Antibody Fv designs against an acyl carrier protein

The target was an acyl carrier protein from Actinomycetes.

Target sequence: MAQTEQEILAGLAEIINEETGLEPAEVQPEKSFTEDLDIDSLSMMTIVVNAEEKFDVRIPDDDVKNLSTVGDAVSYIKGAQG

Starting Fv, numbered sequentially along each chain: VH: EVKLEESGGGLVQPGGSMKLSCAASGFNFGIHYMDWVRQSPEKGLEWVAEITNKIKNGAIHYAESVKGRFTVSRDDSKSSVYLQMNSLRAEDTGIYYCSGTTWAYWGQGTLVTVSA VL: QVVLTQSPGIMSASPGEKVTITCSASSSVSSNYWFQQKPGTSPKLWIYSGFILASGVPARFRGSGSGTSYSLTISRMEAEDAATYYCQQDDEESFTFGGGTKLEIK

A model of the two together, with the target as the first chain:
Amino acid sequence: MAQTEQEILAGLAEIINEETGLEPAEVQPEKSFTEDLDIDSLSMMTIVVNAEEKFDVRIPDDDVKNLSTVGDAVSYIKGAQG
Amino acid sequence: EVKLEESGGGLVQPGGSMKLSCAASGFNFGIHYMDWVRQSPEKGLEWVAEITNKIKNGAIHYAESVKGRFTVSRDDSKSSVYLQMNSLRAEDTGIYYCSGTTWAYWGQGTLVTVSA
Amino acid sequence: QVVLTQSPGIMSASPGEKVTITCSASSSVSSNYWFQQKPGTSPKLWIYSGFILASGVPARFRGSGSGTSYSLTISRMEAEDAATYYCQQDDEESFTFGGGTKLEIK
């Protein structure tokens, strides 16, 4: 299932909103999960698990540490979708 | 701070060749798709090509107007993407930008003029 | 093969006026991008997902629409809003831009 960048971003924003309460509009591609959005490691783990299910992808732990910004995650997920 | 810088443009005759470069910094370049977009007064903004990341096996997509003439490539070790343009035509004249997957990052552009 | 038609091609607005720019797609899409461009500069992402303002975009801007029709609205025109605005859509491994709308200040 191949989704657009916008569809993936929207889905991530929903997941982050459900986990953290951040409004979807605050979840923008250039924002850092930790520095800009204040997402801690436990919340990030939950976000990753929910993203794997929503987008039908796998994000190994070694790759999660390379996802510094929302845009990194969008690009990764888009690449990983079959 | 994210920075994209295109270079390599200039004047070239029809039928000629030119290679553009886009150097990136300030983000995790290797996992981003990279795109080339050009702009002319006649056509406005026109998407040219996209190269995906390693996860998508570096798949490449071209606009029909450039297919067979242009080749995009990337070198993740240099955080750079390239556009090799062959068999250039007058309609290829324009400012060429590179941009990332989410369109959040754009360079300043490099001018390519194809004129006799 | 989505074709994007922007309307109008050129318009003027006085300070304080409401401005609406439209983008019609030849087939239904789930969301779109808007870009602002001023002479001599590169395009800037302005609105994405059809309604979300990019970082730094003034709150007077609003994106709306769905399906085949999207709009960019400025609630109160300001001089710095004079620019060309482009819509963009994904189309299965390719991308299409609208023809642009040049917005001028009166």

All structures and effects on binding described here were computed, not measured.

The first design, heavy A104->F, was predicted to boost binding. The alanine in CDR-H3 had only grazed target P29, whereas the phenylalanine lay against both P29 and E30. The ring probably covered loop surface that a methyl group could not reach. This design became the reference, the baseline for further mutations.

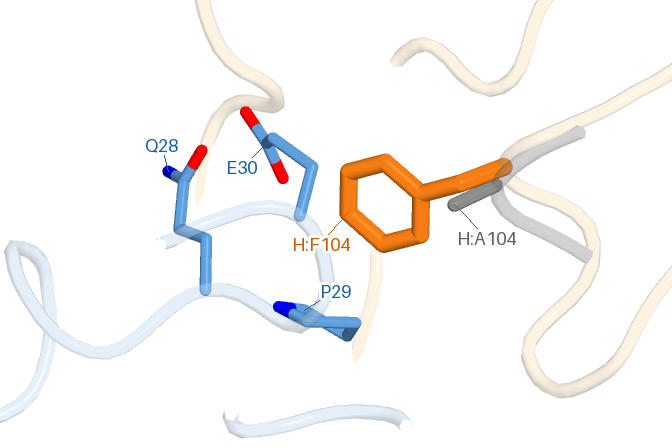
Heavy A104->F near target Q28, P29 and E30, with the old side chain in gray, the new one in orange and target residues in blue. Dashes in these pictures mark polar contacts in a single prediction; some don't hold up in repeat predictions, and the text doesn't count them.

Heavy H32->K brought a large predicted loss and was dropped. The CDR-H1 histidine had rested on target G71 and hydrogen-bonded to D72. No reliable complex was modelled with lysine. Although its charge complements aspartate, a long, flexible chain may have been unable to replace the ring's close fit.

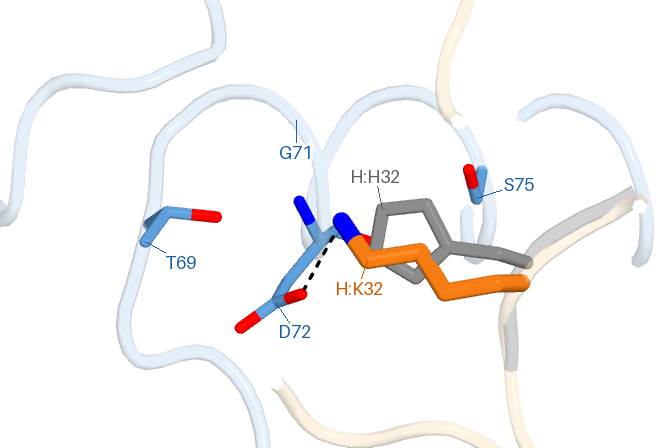
Heavy H32->K with target T69, G71, D72 and S75.

Light S49->G was predicted to be harmless but offered no gain, so the reference stayed. This CDR-L2 position hydrogen-bonded to target Q6 through its backbone, and glycine kept that bond, suggesting that the serine side chain was dispensable.

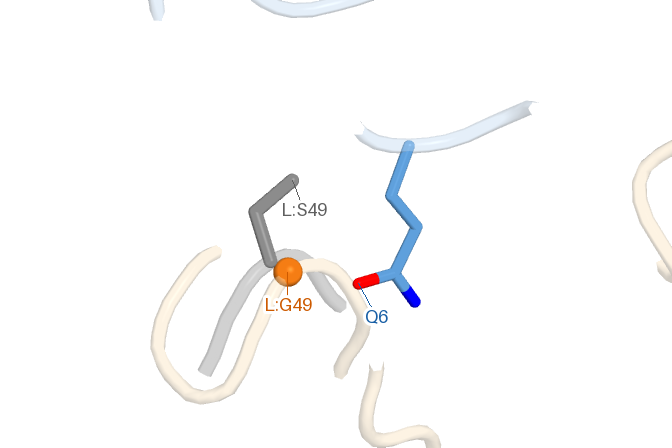
Light S49->G beside target Q6.

Predicted affinity decreased sharply with heavy N53->R, which was discarded. The CDR-H2 asparagine had hydrogen-bonded to the backbone of target S75, while the arginine design had no dependable binding mode. Arginine was perhaps too long for a position so close to the target helix.

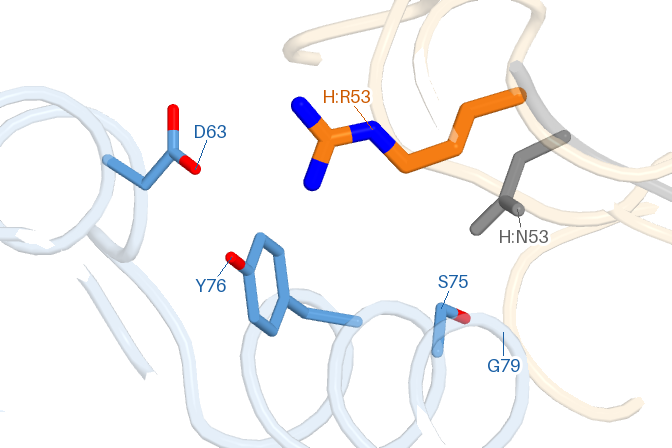
Heavy N53->R with target D63, S75, Y76 and G79.

Heavy N28->D + heavy Y33->F + light Y48->V + light S49->R was predicted to destabilize the complex severely, and none was kept. In the reference, heavy N28 and Y33 had hydrogen-bonded to the target backbone at N66 and G79, respectively. Light Y48 had leaned on target L9, and light S49 had bonded to Q6. The mutations removed hydrogen-bond donors, shrank a packing residue and added a bulky cation. With no trustworthy model of the complex, the loss could not be traced to any one of them.

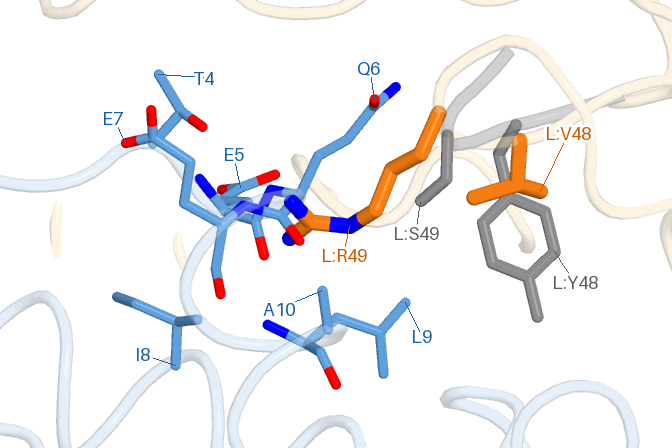
Light S49->R and light Y48->V laid onto the earlier design's pose, with target residues T4 to A10.

Heavy E50->G + heavy F104->L + light S30->K + light Y48->S was predicted to diminish binding greatly and was set aside. Heavy E50 and light S30 had only brushed target K78 and E7, respectively, but heavy F104 had covered P29 and E30, and light Y48 had met L9. Losing the aromatic rings was a plausible cause, though the variant could not be placed reliably and no mutation was isolated.

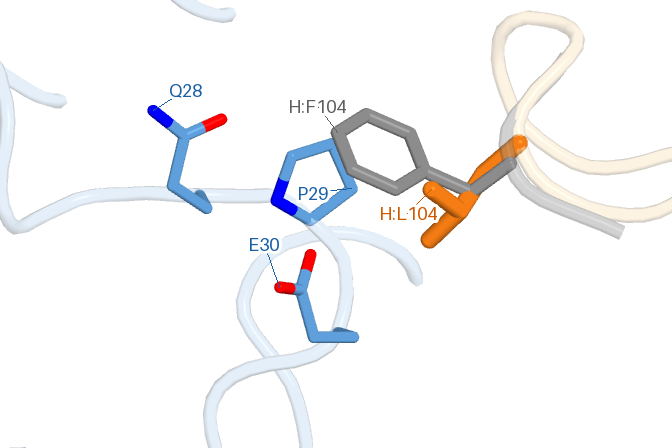
Heavy F104->L near target Q28, P29 and E30.

Light S31->G left predicted affinity essentially unchanged and was not adopted. The CDR-L1 serine had touched and hydrogen-bonded to target Q6, which glycine hardly reached. That contact apparently contributed little, as can happen when water readily replaces a hydrogen-bond partner.

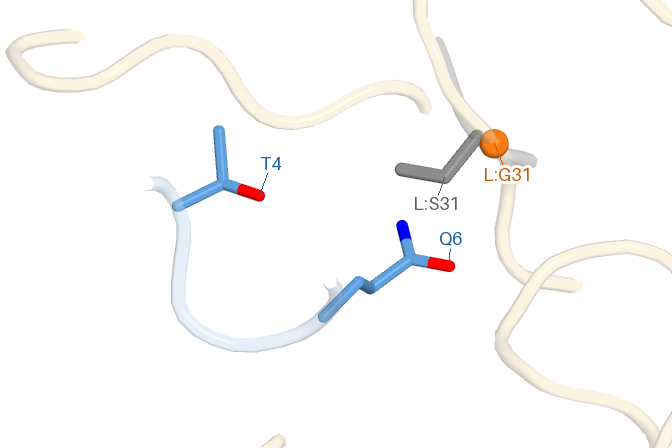
Light S31->G with target T4 and Q6.

Heavy W103->G was predicted to be harmful, so the tryptophan stayed. It had made only marginal contact with target E5, and glycine made no lasting contact. Neighboring residues shifted, with heavy T101 settling on target P29 and light S49 losing its backbone bond to Q6. The tryptophan may have mattered mainly by holding CDR-H3 in shape.

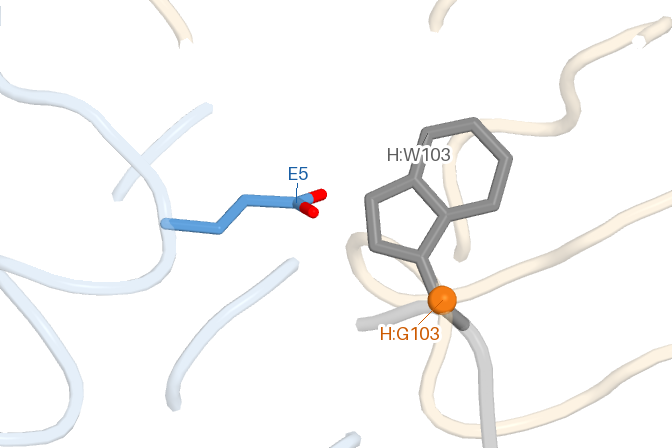
Heavy W103->G beside target E5.

Heavy T101->N gave a predicted gain and became the reference. The threonine had hydrogen-bonded to target S75. The asparagine instead lay against P29 and bonded to its backbone, while light S55 picked up a hydrogen bond to target K31. The longer reach of the amide probably helped anchor CDR-H3 on this loop, even though heavy T102 lost a backbone bond to target E5.

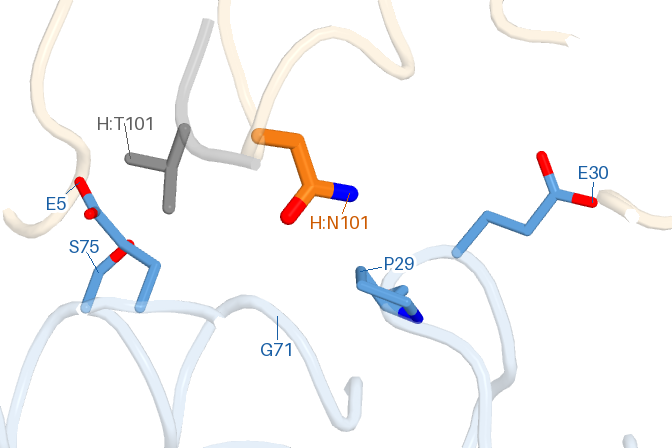
Heavy T101->N among target E5, P29, E30, G71 and S75.

With heavy E50->K, predicted affinity decreased, and the glutamate was retained. It had sat close to the like charge of target E5. Lysine removed that pairing but scarcely touched E5, and light E92 formed a salt bridge with target K78. These seemingly favorable changes did not explain the loss.

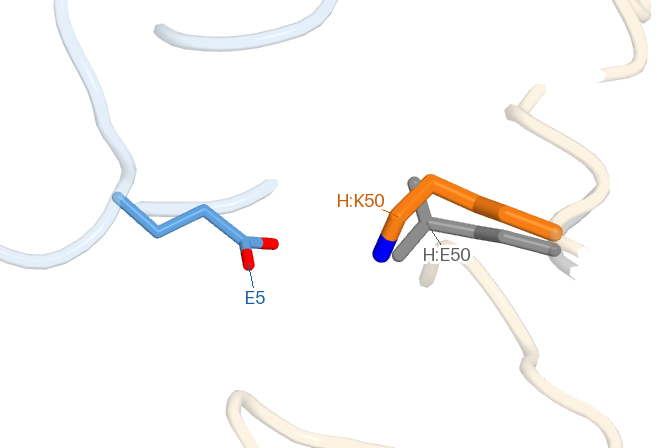
Heavy E50->K beside target E5.

Heavy I31->L was predicted to be neutral and was not carried forward. The CDR-H1 isoleucine had packed against target D72. Leucine did the same and also reached N66, while light S49 lost a hydrogen bond to target Q6. The similarly sized side chains appeared interchangeable.

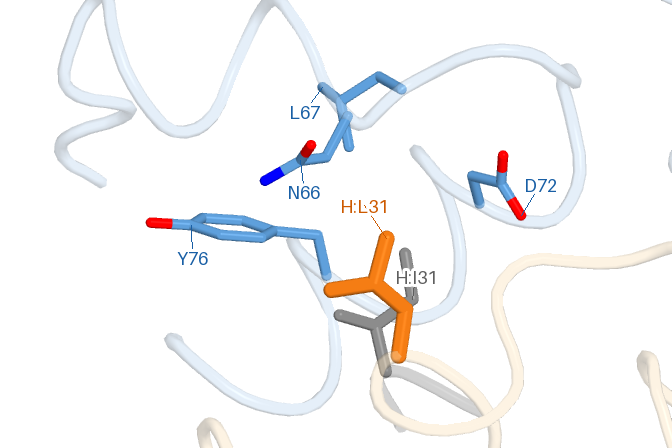
Heavy I31->L with target N66, L67, D72 and Y76.

A large predicted loss followed light A54->L, which was rejected. Both side chains merely skimmed target Q28, but the variant lost the hydrogen bonds from heavy N101 to the target P29 backbone and from light S49 to Q6. The extra bulk in CDR-L2 may have disturbed the surrounding interface without adding useful contact of its own.

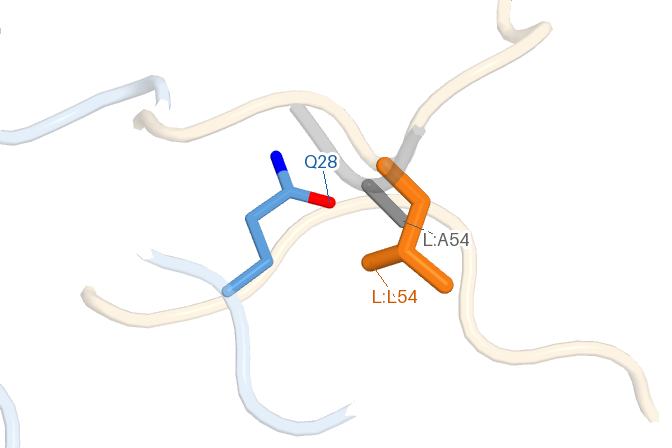
Light A54->L beside target Q28.

Heavy T102->L was predicted to stabilize the complex and became the reference. The threonine had packed only against target E5, while leucine extended to L9, P29 and V74 as well. These residues formed a nonpolar patch that probably suited a larger, fully hydrocarbon side chain. The gain came despite heavy H32 losing its hydrogen bond to target S75.

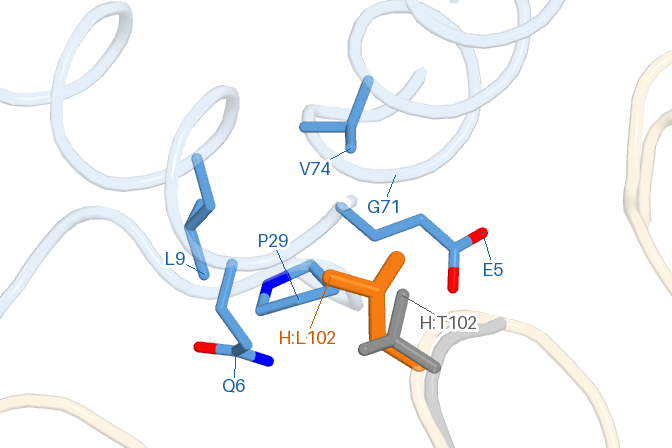
Heavy T102->L among target E5, Q6, L9, P29, G71 and V74.

Heavy I31->L, made on this new reference, produced no appreciable change in predicted affinity, and isoleucine stayed. This time both side chains packed against target D72 alone. As before, the position seemed indifferent to where the chain branched.

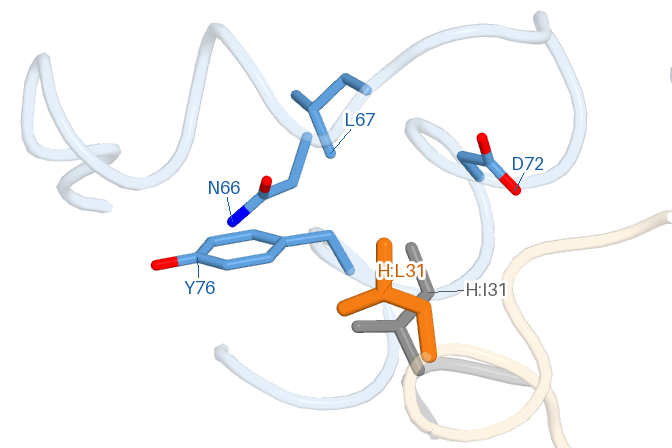
Heavy I31->L near target N66, L67, D72 and Y76.

Light G50->T + light D90->E + light D91->S + light E92->L was predicted to be helpful, and the whole set entered the reference. These positions had previously had little or no contact with the target. In CDR-L3, light E90 now lay against target T4 and E5 and hydrogen-bonded to the backbone of E5 and Q6, despite the nearby charge of E5. Light L92 covered target A2, Q3 and T4, and its backbone bonded to K78. Light T50 and S91 only grazed target Q6 and T4, respectively.

A carboxylate suits the exposed backbone NH groups at the start of a helix, and shedding other acidic residues may have eased the approach to an acidic target. The new CDR-L3 contacts were the likely source of the gain, but no mutation was tested alone.

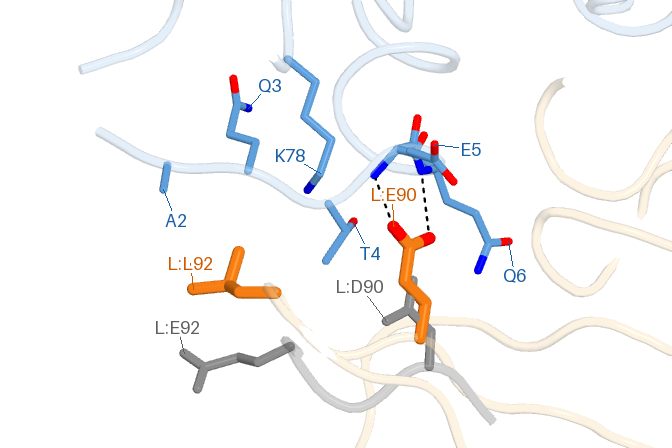
Light D90->E and light E92->L with target A2, Q3, T4, E5, Q6 and K78.

Heavy Y33->I was predicted to be harmless, with no benefit, so the reference stood. The tyrosine had packed against target K78 and G79 and hydrogen-bonded to their backbone. Isoleucine gave up those bonds and settled against E5, S75 and K78, while heavy I55 and K56 lost contact with target G79. The new packing apparently offset what was lost.

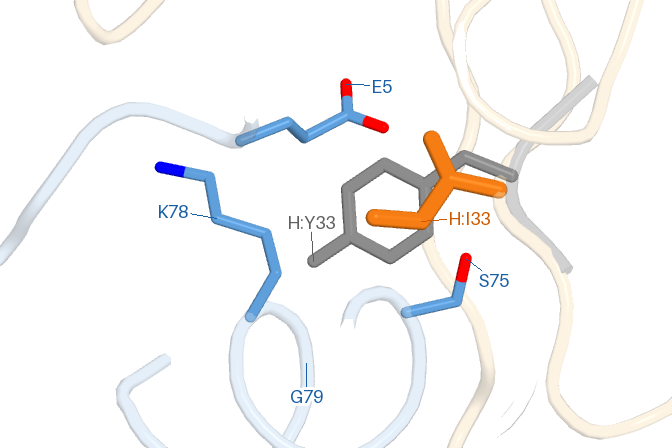
Heavy Y33->I with target E5, S75, K78 and G79.

The best design overall carried heavy T101->N + heavy T102->L + heavy A104->F + light G50->T + light D90->E + light D91->S + light E92->L. It showed a large predicted gain over the starting Fv, and its interface was modelled with confidence.

Final sequence: VH: EVKLEESGGGLVQPGGSMKLSCAASGFNFGIHYMDWVRQSPEKGLEWVAEITNKIKNGAIHYAESVKGRFTVSRDDSKSSVYLQMNSLRAEDTGIYYCSGNLWFYWGQGTLVTVSA VL: QVVLTQSPGIMSASPGEKVTITCSASSSVSSNYWFQQKPGTSPKLWIYSTFILASGVPARFRGSGSGTSYSLTISRMEAEDAATYYCQQESLESFTFGGGTKLEIK

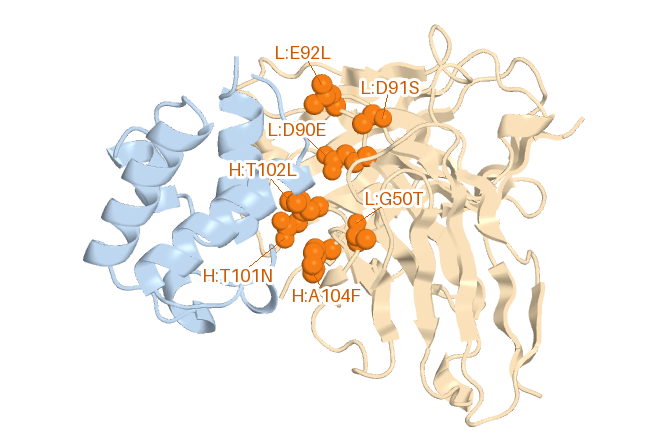
The whole final complex, with the target in pale blue, the binder in pale orange and side chains that differ from the start as orange spheres.

The predictions favored a CDR-H3 fitted closely around target P29. That meant an amide at heavy 101 to bond with the P29 backbone, a leucine at heavy 102 for the patch of L9, P29 and V74, and an aromatic ring at heavy 104 over Q28 to E30. At the target's N-terminus they favored, as part of a set, a glutamate at light 90 facing the backbone of E5 and Q6 and a hydrophobic residue at light 92 over A2 to T4. Along the target helix from G71 to G79, they favored keeping the compact hydrogen-bonding side chains of heavy H32 and N53.

Heavy 31 and 33 and light 31 and 49 each tolerated the single substitution tried there. The predictions argued against long cationic side chains at heavy 32, 50 and 53, even with acidic target residues nearby. They also disfavored added bulk at light 54 and removal of heavy W103, although both positions had little direct contact with the target.